Mutating a nanobody against ribosome-binding factor A

The starting design is a 125-residue nanobody that sits against ribosome-binding factor A from Erysipelotrichales mainly through its CDR3 loop. Every structure here is computed, and each verdict on binding is a prediction drawn from a modeled interface, with nothing measured.

Target sequence: MVLKKEKMNNIIQRELSTILQTEVKDPSIGFCTITGVDTTADLSISKIYVSFLNKNTKKSMEALERSKGFIRSLLAKRLTIRKCPELHFVLDTSLEYGNKIDNIIEELNEKGES

Starting nanobody: QVQLQESGGGLVQAGGSLRLSCAASGRTSSTDPMGWFRQAPGKEREFVATIRWSDGRTYYTDSVKGRFTISRDNAKNTVYLQMNSLKPDDTAVYYCAADNLDVLRLPEPDLYDYWGQGTQVTVSS

Co-folded model of the target and the binder:
Amino acid sequence: MVLKKEKMNNIIQRELSTILQTEVKDPSIGFCTITGVDTTADLSISKIYVSFLNKNTKKSMEALERSKGFIRSLLAKRLTIRKCPELHFVLDTSLEYGNKIDNIIEELNEKGES
Amino acid sequence: QVQLQESGGGLVQAGGSLRLSCAASGRTSSTDPMGWFRQAPGKEREFVATIRWSDGRTYYTDSVKGRFTISRDNAKNTVYLQMNSLKPDDTAVYYCAADNLDVLRLPEPDLYDYWGQGTQVTVSS
């Protein structure tokens, strides 16, 4: 059984990725990738972890924040949901650190299981 | 606890029609959406259609659009799949599914909590 918040994470990542690729035309955002979604248990807030290919990530984040209301309205329409979570965009600067730690933990678990 | 029971499968010639039913015993207002998936031999389970029980809105995969209609009967707690203009490629085991997240566009089978046992649909050429 999958928790409701994890179902929402999967759905939001799918739909926002499409919205960012096809509906959002602000060139100041640049090439934006969603690297993860973390939704609260009551489904009221979703943290959207993003990364940018371009060097000026501060400018890209500011542009993304300007479009947040538009992006949320498109998401709510596509999901056909009564209460769409608030979107909180977070620059994924810890993804590399998180992956490194996860790889170390996974390596230790594999050794312990074998 | 929701229990799903499919019926209406069988053998039909290409161009023919079948109507599948899914009785949803123990369904409550939180049991939404409901839908149909299908699995052909050697293939992954594939999304066919969903209906949101609360407002009757529907969503279909492209390959069945215009040929299949999903509907519901509130009094009987039953979801239907009317399949018209059947093709041999529609041959599969059809599964009824239900979830508790009020989202219509839900094509991922892993996100559904409740499943029926399936009913075989065979379309001969």

Residues are numbered sequentially along each chain, not by an antibody scheme. The target presents a helical surface where basic K4, K7 and R14 flank hydrophobic M8 and I11, together with a stretch from R78 to R82 that passes from helix into loop. The nanobody's D99 and D113 form salt bridges with target K7, its E108 with R14, and its R105 with E15. Nanobody L101, V103, L106 and L111 cover target M8, I11 and L79 between them, while L104 and, from CDR2, R52 hydrogen-bond to the backbone of target L79 and T80 respectively.

Each step mutates the nanobody and is compared with the current lead, initially the starting design.

1. R52I and D99L replace the CDR2 arginine that bonds to the backbone of target T80 and the CDR3 aspartate that pairs with target K7. Is this variant an improvement? No, it is predicted to be a step backward, and no reliable pose emerges. Neither new side chain can make the old polar contact, but the two mutations cannot be judged separately here.

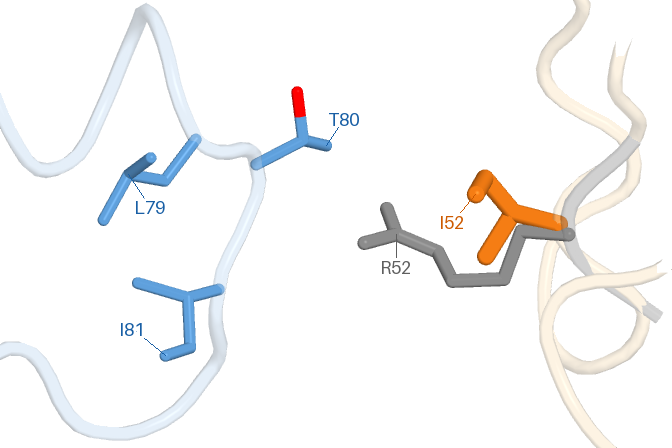
R52I near target L79, T80 and I81, overlaid on the earlier pose, with the old side chain gray, the new one orange and target residues blue. Throughout, dashed lines are the polar contacts of just the one model drawn; the discussion ignores those that don't recur across predictions.

2. L104E and P107R put charges into CDR3, where L104 bonds backbone to backbone with target L79 and lies against T80, and P107 grazes target R14. Should they go forward? No, they seem to undermine predicted binding. The model cannot place the variant with confidence. Lost leucine packing or an arginine beside target R14 could be responsible.

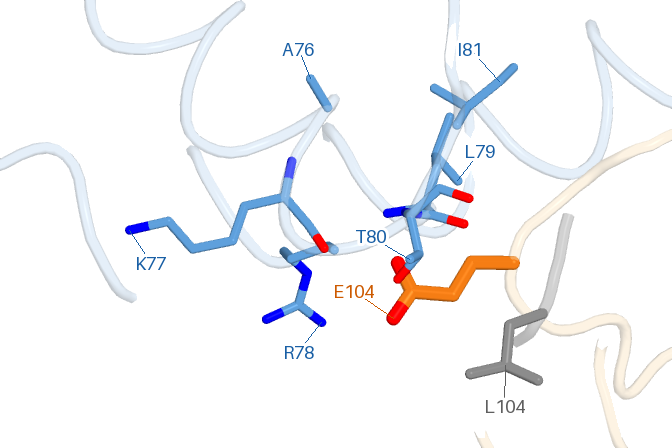
L104E overlaid on the earlier pose, with target residues A76 to I81.

3. D99L and D110N remove two CDR3 acids: D99 forms a salt bridge with target K7, while D110 has no steady target contact. Keep, cut or indifferent? Keep; predicted binding improves greatly, and this pair becomes the current lead. L99 only brushes K7, and N110 still makes no steady contact. Nanobody D102 gains a hydrogen bond to the backbone of target R82, while N100 loses its backbone bond to target K4. The loop may settle differently, but these contacts do not explain so large a gain, and neither mutation alone can claim it.

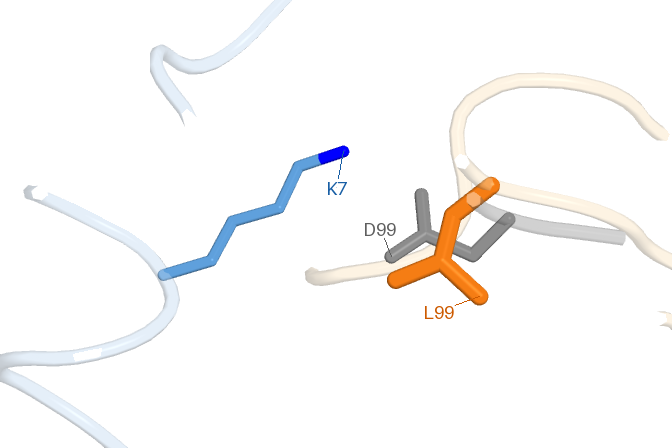
D99L beside target K7.

4. R52Y and V103R alter two contacts. In the current lead, R52 bonds to target T80 and rests against R82 despite their like charges, and V103 packs against target M8 and L79. Would the nanobody bind better or worse? Much worse, by prediction, with no dependable pose. A long, charged arginine seems ill suited to the hydrophobic patch under V103, though the tyrosine may contribute.

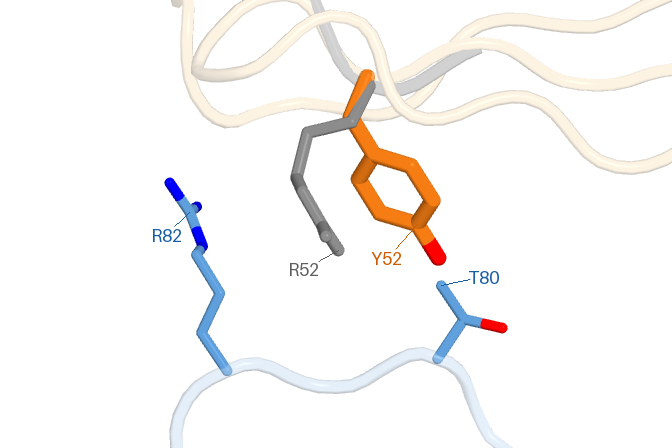
R52Y overlaid on the earlier pose, with target T80 and R82.

5. N100T and Y114R change a CDR3 residue lying against target K4 and another that just reaches target M1. Does the pair improve on the current lead? No, it is a large predicted step backward, and the placement becomes uncertain. Extra positive charge near the target's lysine-rich N-terminus could be unwelcome, but the threonine is also a suspect.

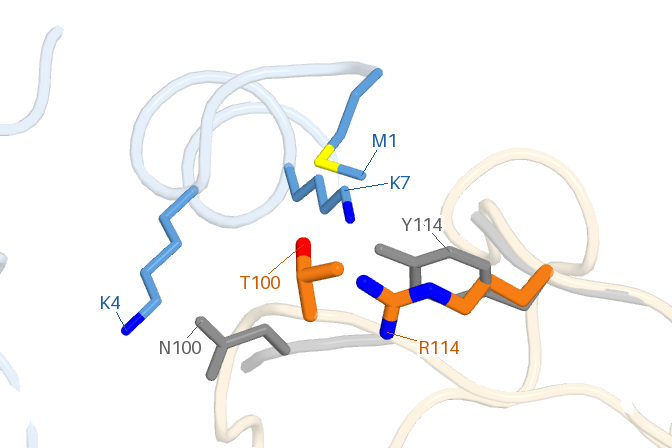
N100T and Y114R overlaid on the earlier pose, with target M1, K4 and K7.

6. D55Q swaps a CDR2 aspartate, in only glancing contact with target R82, for a longer, neutral side chain. Should it go forward? No, it seems to undermine predicted binding severely, leaving no trustworthy pose. So slight a contact does not account for this. The aspartate might support the shape of CDR2 or offset the positive charges of nanobody R52 and target R82.

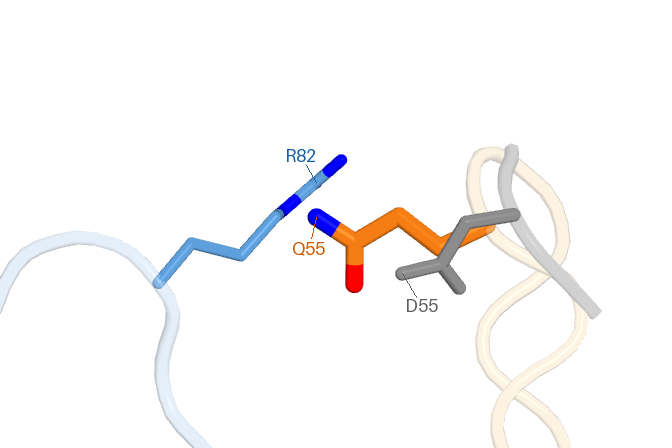
D55Q overlaid on the earlier pose, with target R82.

7. L104P replaces the leucine that lies against target T80 and shares a backbone hydrogen bond with target L79. Keep it, cut it, or does it not matter? Cut; predicted binding worsens sharply, and the model finds no convincing pose. Proline lacks a backbone NH and restricts the chain, so it may disrupt the backbone pairing as well as giving up the leucine's packing.

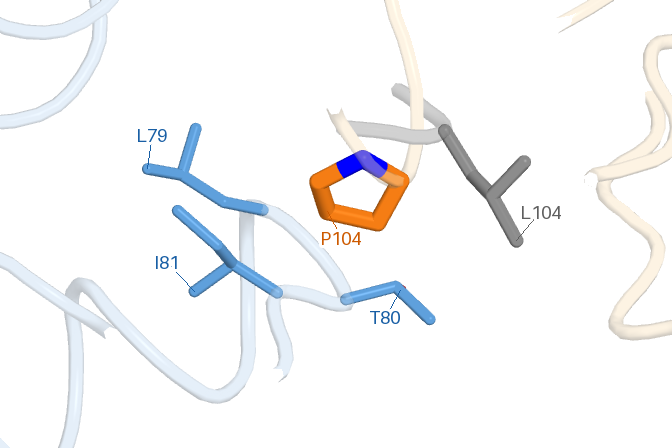
L104P overlaid on the earlier pose, with target L79, T80 and I81.

8. N100T, now alone, changes the asparagine resting on target K4. Is binding better or worse afterward? Worse, the model suggests. T100 makes a backbone hydrogen bond to K4, but nanobody R52 loses its packing on target R82, D102 its bond to that residue's backbone, and L111 its packing on target I11. A beta-branched residue may shift the loop, trading distant contacts for a local one. The steeper fall in step 5 suggests that Y114R adds harm of its own.

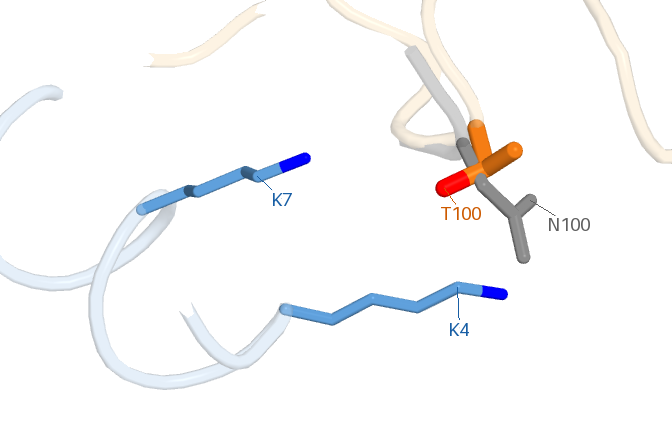
N100T with target K4 and K7.

9. D113G removes the CDR3 side chain that touches target M1 and forms a salt bridge with K7. Is this an improvement over the current lead? No, it is a major step backward in predicted binding, without a credible pose. With D99 already replaced, D113 is the remaining acidic partner of K7, which probably makes it hard to spare. Glycine may also loosen the loop.

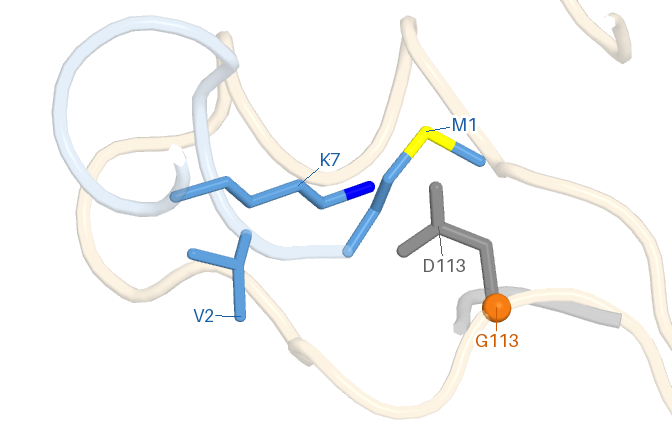
D113G overlaid on the earlier pose, with target M1, V2 and K7.

10. R52I and D102T change two neighbors of target R82. Nanobody R52 lies against it and bonds to target T80, while D102 holds it by a salt bridge and a bond to its backbone. Do these belong in the next design? No, they are expected to weaken binding greatly, and no pose is well supported. Threonine cannot supply the salt bridge, nor isoleucine the hydrogen bond, so either loss could matter.

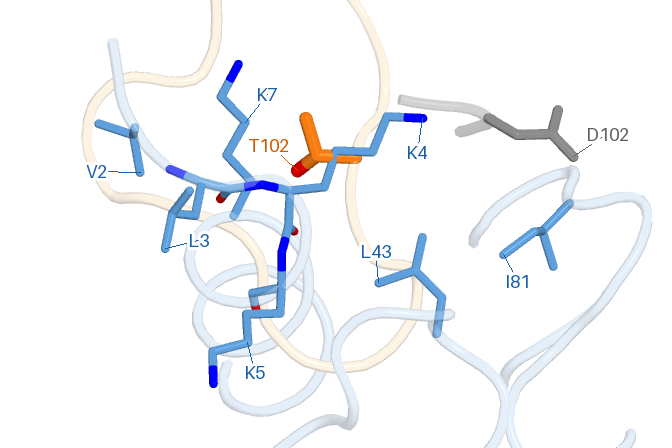
D102T overlaid on the earlier pose, with target residues including K4, K7, L43 and I81.

11. R52I and W53S replace neighbors in CDR2: R52 contacts target T80 and R82, and W53 has no steady target contact. What is the call? Cut; predicted binding falls steeply, and the docking is unresolved. R52I is common to three unfavorable steps, which casts suspicion on it, though losing the tryptophan could also reshape CDR2.

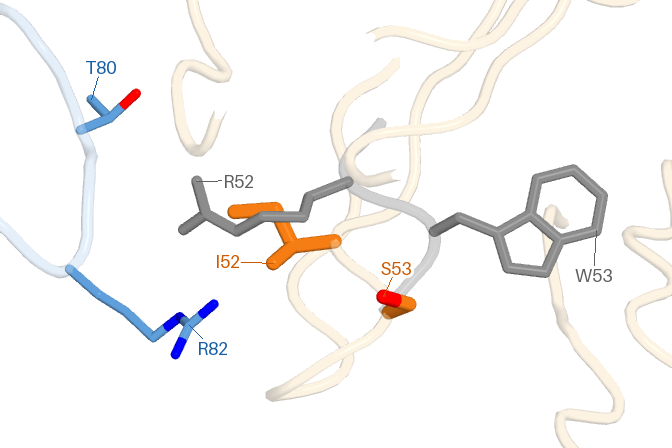
R52I and W53S with target T80 and R82.

12. R52K keeps a positive charge beside target T80 and R82, while D102Y puts an aromatic ring in place of the acid paired with R82. Would binding be better or worse? Far worse, according to the model, which settles on no clear pose. Lysine may not reproduce arginine's hydrogen bonding, but losing the D102 salt bridge could be enough by itself.

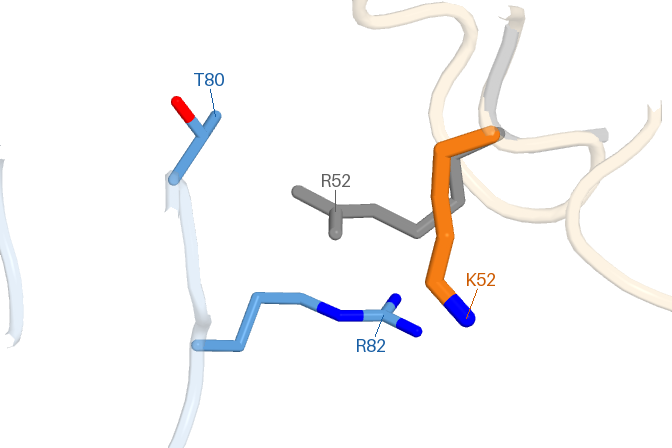
R52K overlaid on the earlier pose, with target T80 and R82.

13. L99F enlarges a CDR3 residue that skims target K7, and L111V shortens one that bonds to K7 through its backbone and packs against target K7 and I11. Is the result an improvement? No, predicted binding takes a large step backward, with no secure placement. Valine may fall short of I11, or phenylalanine may crowd the loop.

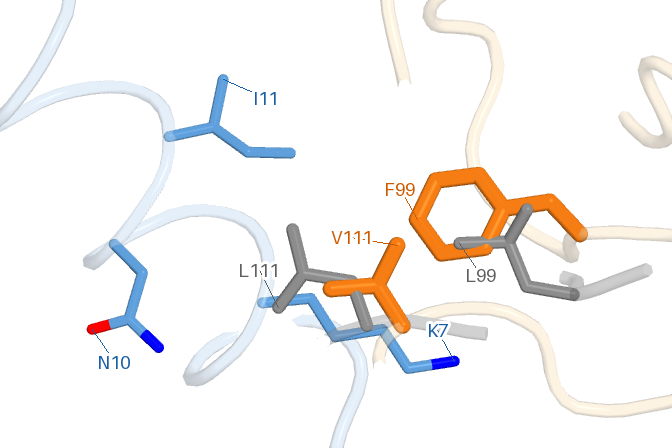
L111V and L99F with target K7, N10 and I11.

14. P107Y and Y114M replace the proline that, in the current lead, packs against target R14 and the tyrosine at the fringe of target M1. Should they be carried forward? No, they appear to damage predicted binding badly, and the pose is left in doubt. The proline may help shape CDR3, although both of its replacements come with a second mutation.

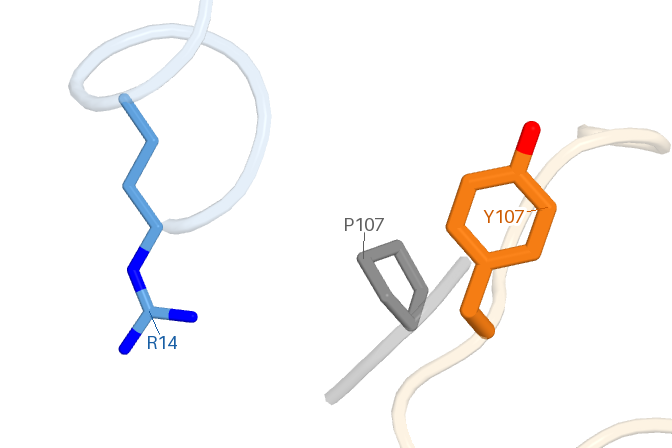
P107Y beside target R14.

15. L104F enlarges the leucine at target L79 and T80, and D113N neutralizes the aspartate that pairs with target K7 and touches M1. Keep, cut or indifferent? Cut; computed binding is much weaker, and no firm pose results. Asparagine has nearly the shape of aspartate without its charge, so the result fits a need for the K7 salt bridge. The bulkier ring at 104 could equally be at fault.

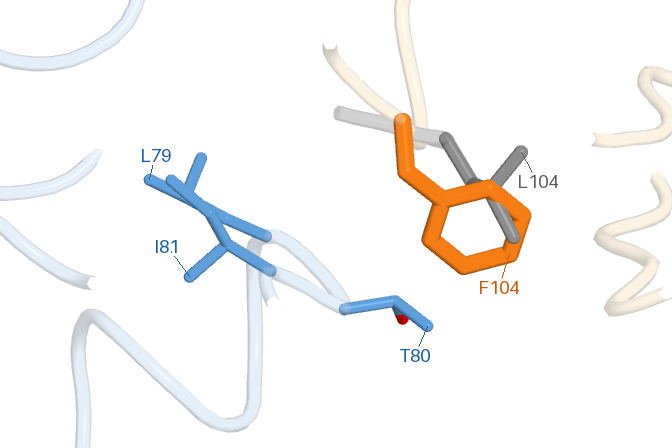
L104F overlaid on the earlier pose, with target L79, T80 and I81.

16. L111F enlarges the leucine that contacts target K7 and I11. Would the nanobody bind better or worse? Worse, apparently, in the prediction. F111 keeps those contacts and adds target N10, while nanobody N100 gains hydrogen bonds to target K4 and K7, and R105 a backbone bond to target L79. However, nanobody P107 and E108 lose their packing on target R14. The ring may nudge that part of the loop away; with step 13, this hints that leucine is the best fit of the three.

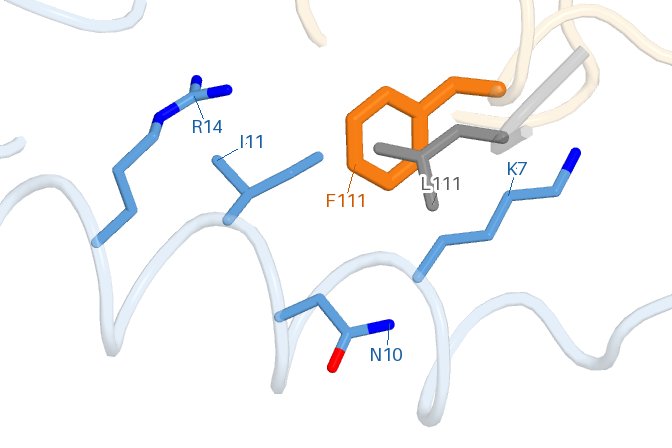
L111F with target K7, N10, I11 and R14.

17. R57G strips away a CDR2 side chain that lies against target T80. Is it an improvement over the current lead? No, predicted binding is on par, and the lead stands. G57 makes no steady target contact, while nanobody R105 gains packing and a backbone bond with target L79. The arginine's contact seems dispensable, or else these gains offset it.

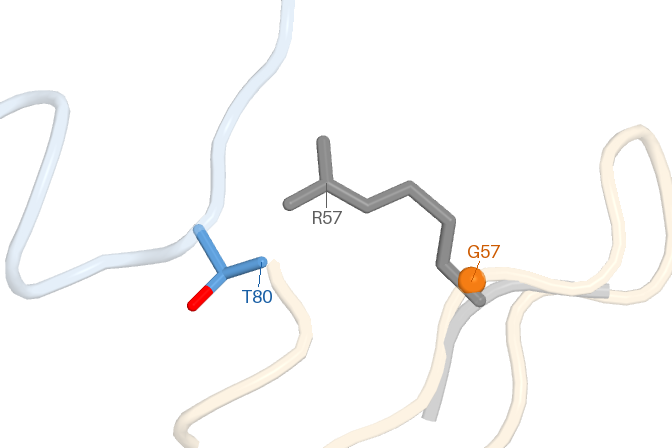
R57G beside target T80.

18. R57E reverses the charge of that same residue next to target T80. Should it go forward? It is optional; predicted binding seems unaffected, and the current lead is retained. E57 still touches T80, and nanobody R105 gains the same contacts with target L79. Since arginine, glycine and glutamate fare alike, this position appears to care little about size or charge.

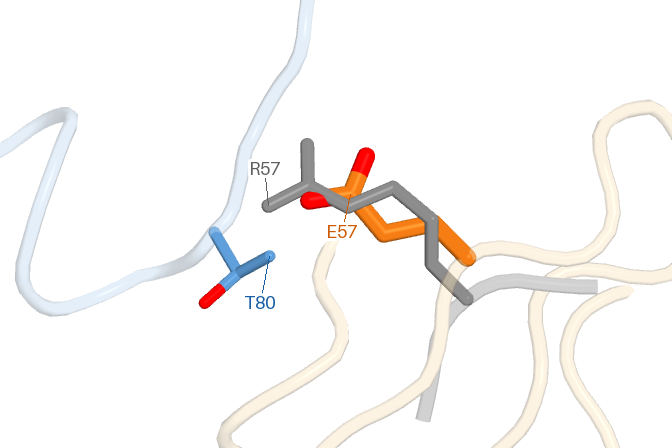
R57E beside target T80.

19. L106E puts an acid in place of a CDR3 leucine that packs against target I11. Keep, cut or indifferent? Keep; predicted binding improves, and the variant becomes the current lead. E106 still packs against I11 and adds a salt bridge with target R14. Nanobody L99, L104 and R105 gain backbone hydrogen bonds to target K7, T80 and L79 respectively. In exchange, nanobody N100 and P107 lose their packing on target K4 and R14, and D102 its bond to the R82 backbone. Glutamate probably suits this border because its methylene groups cover I11 while its charged tip reaches R14.

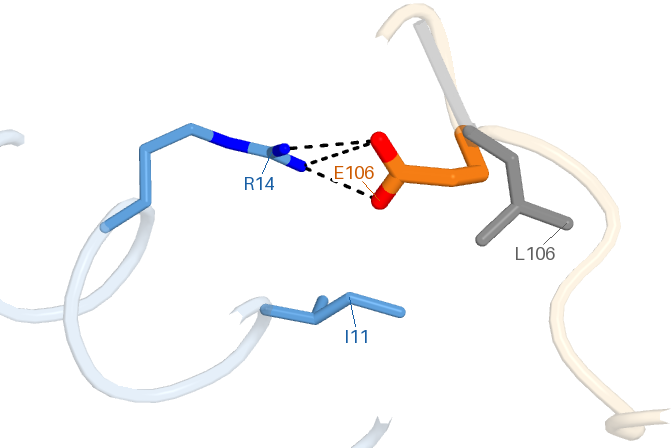
L106E with target I11 and R14.

The best design overall carries D99L, L106E and D110N. Its predicted binding is far better than that of the starting design, though confidence in its modeled interface is only moderate.

Final nanobody: QVQLQESGGGLVQAGGSLRLSCAASGRTSSTDPMGWFRQAPGKEREFVATIRWSDGRTYYTDSVKGRFTISRDNAKNTVYLQMNSLKPDDTAVYYCAALNLDVLREPEPNLYDYWGQGTQVTVSS

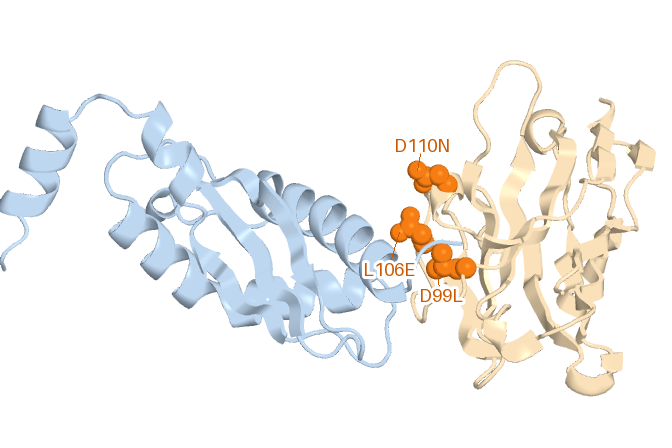
The final complex, with the target pale blue, the nanobody pale orange and the side chains that differ from the start as orange spheres.

The predictions favor a binder that covers the target's hydrophobic patch and meets the surrounding basic residues with well-placed acids. Nanobody L101, V103 and L111 cover target M8, L79 and I11, while L104 and R105 pair with the backbone at target L79 and T80, and R105 also forms a salt bridge with E15. Among the acids, E106 faces target R14, D113 faces K7 and D102 faces R82. The first two have support from single mutations, and D102 only from paired ones. More negative charge is not automatically better, since the large gain comes from removing the acids at 99 and 110 together.

The predictions also favor retaining D55, N100 and, less certainly, R52, which is never changed alone, while position 57 tolerates very different residues. They argue against proline at 104, an aromatic ring at 111 and loss of the acid at 113 and, on paired evidence only, against new arginines in CDR3 facing this already basic surface.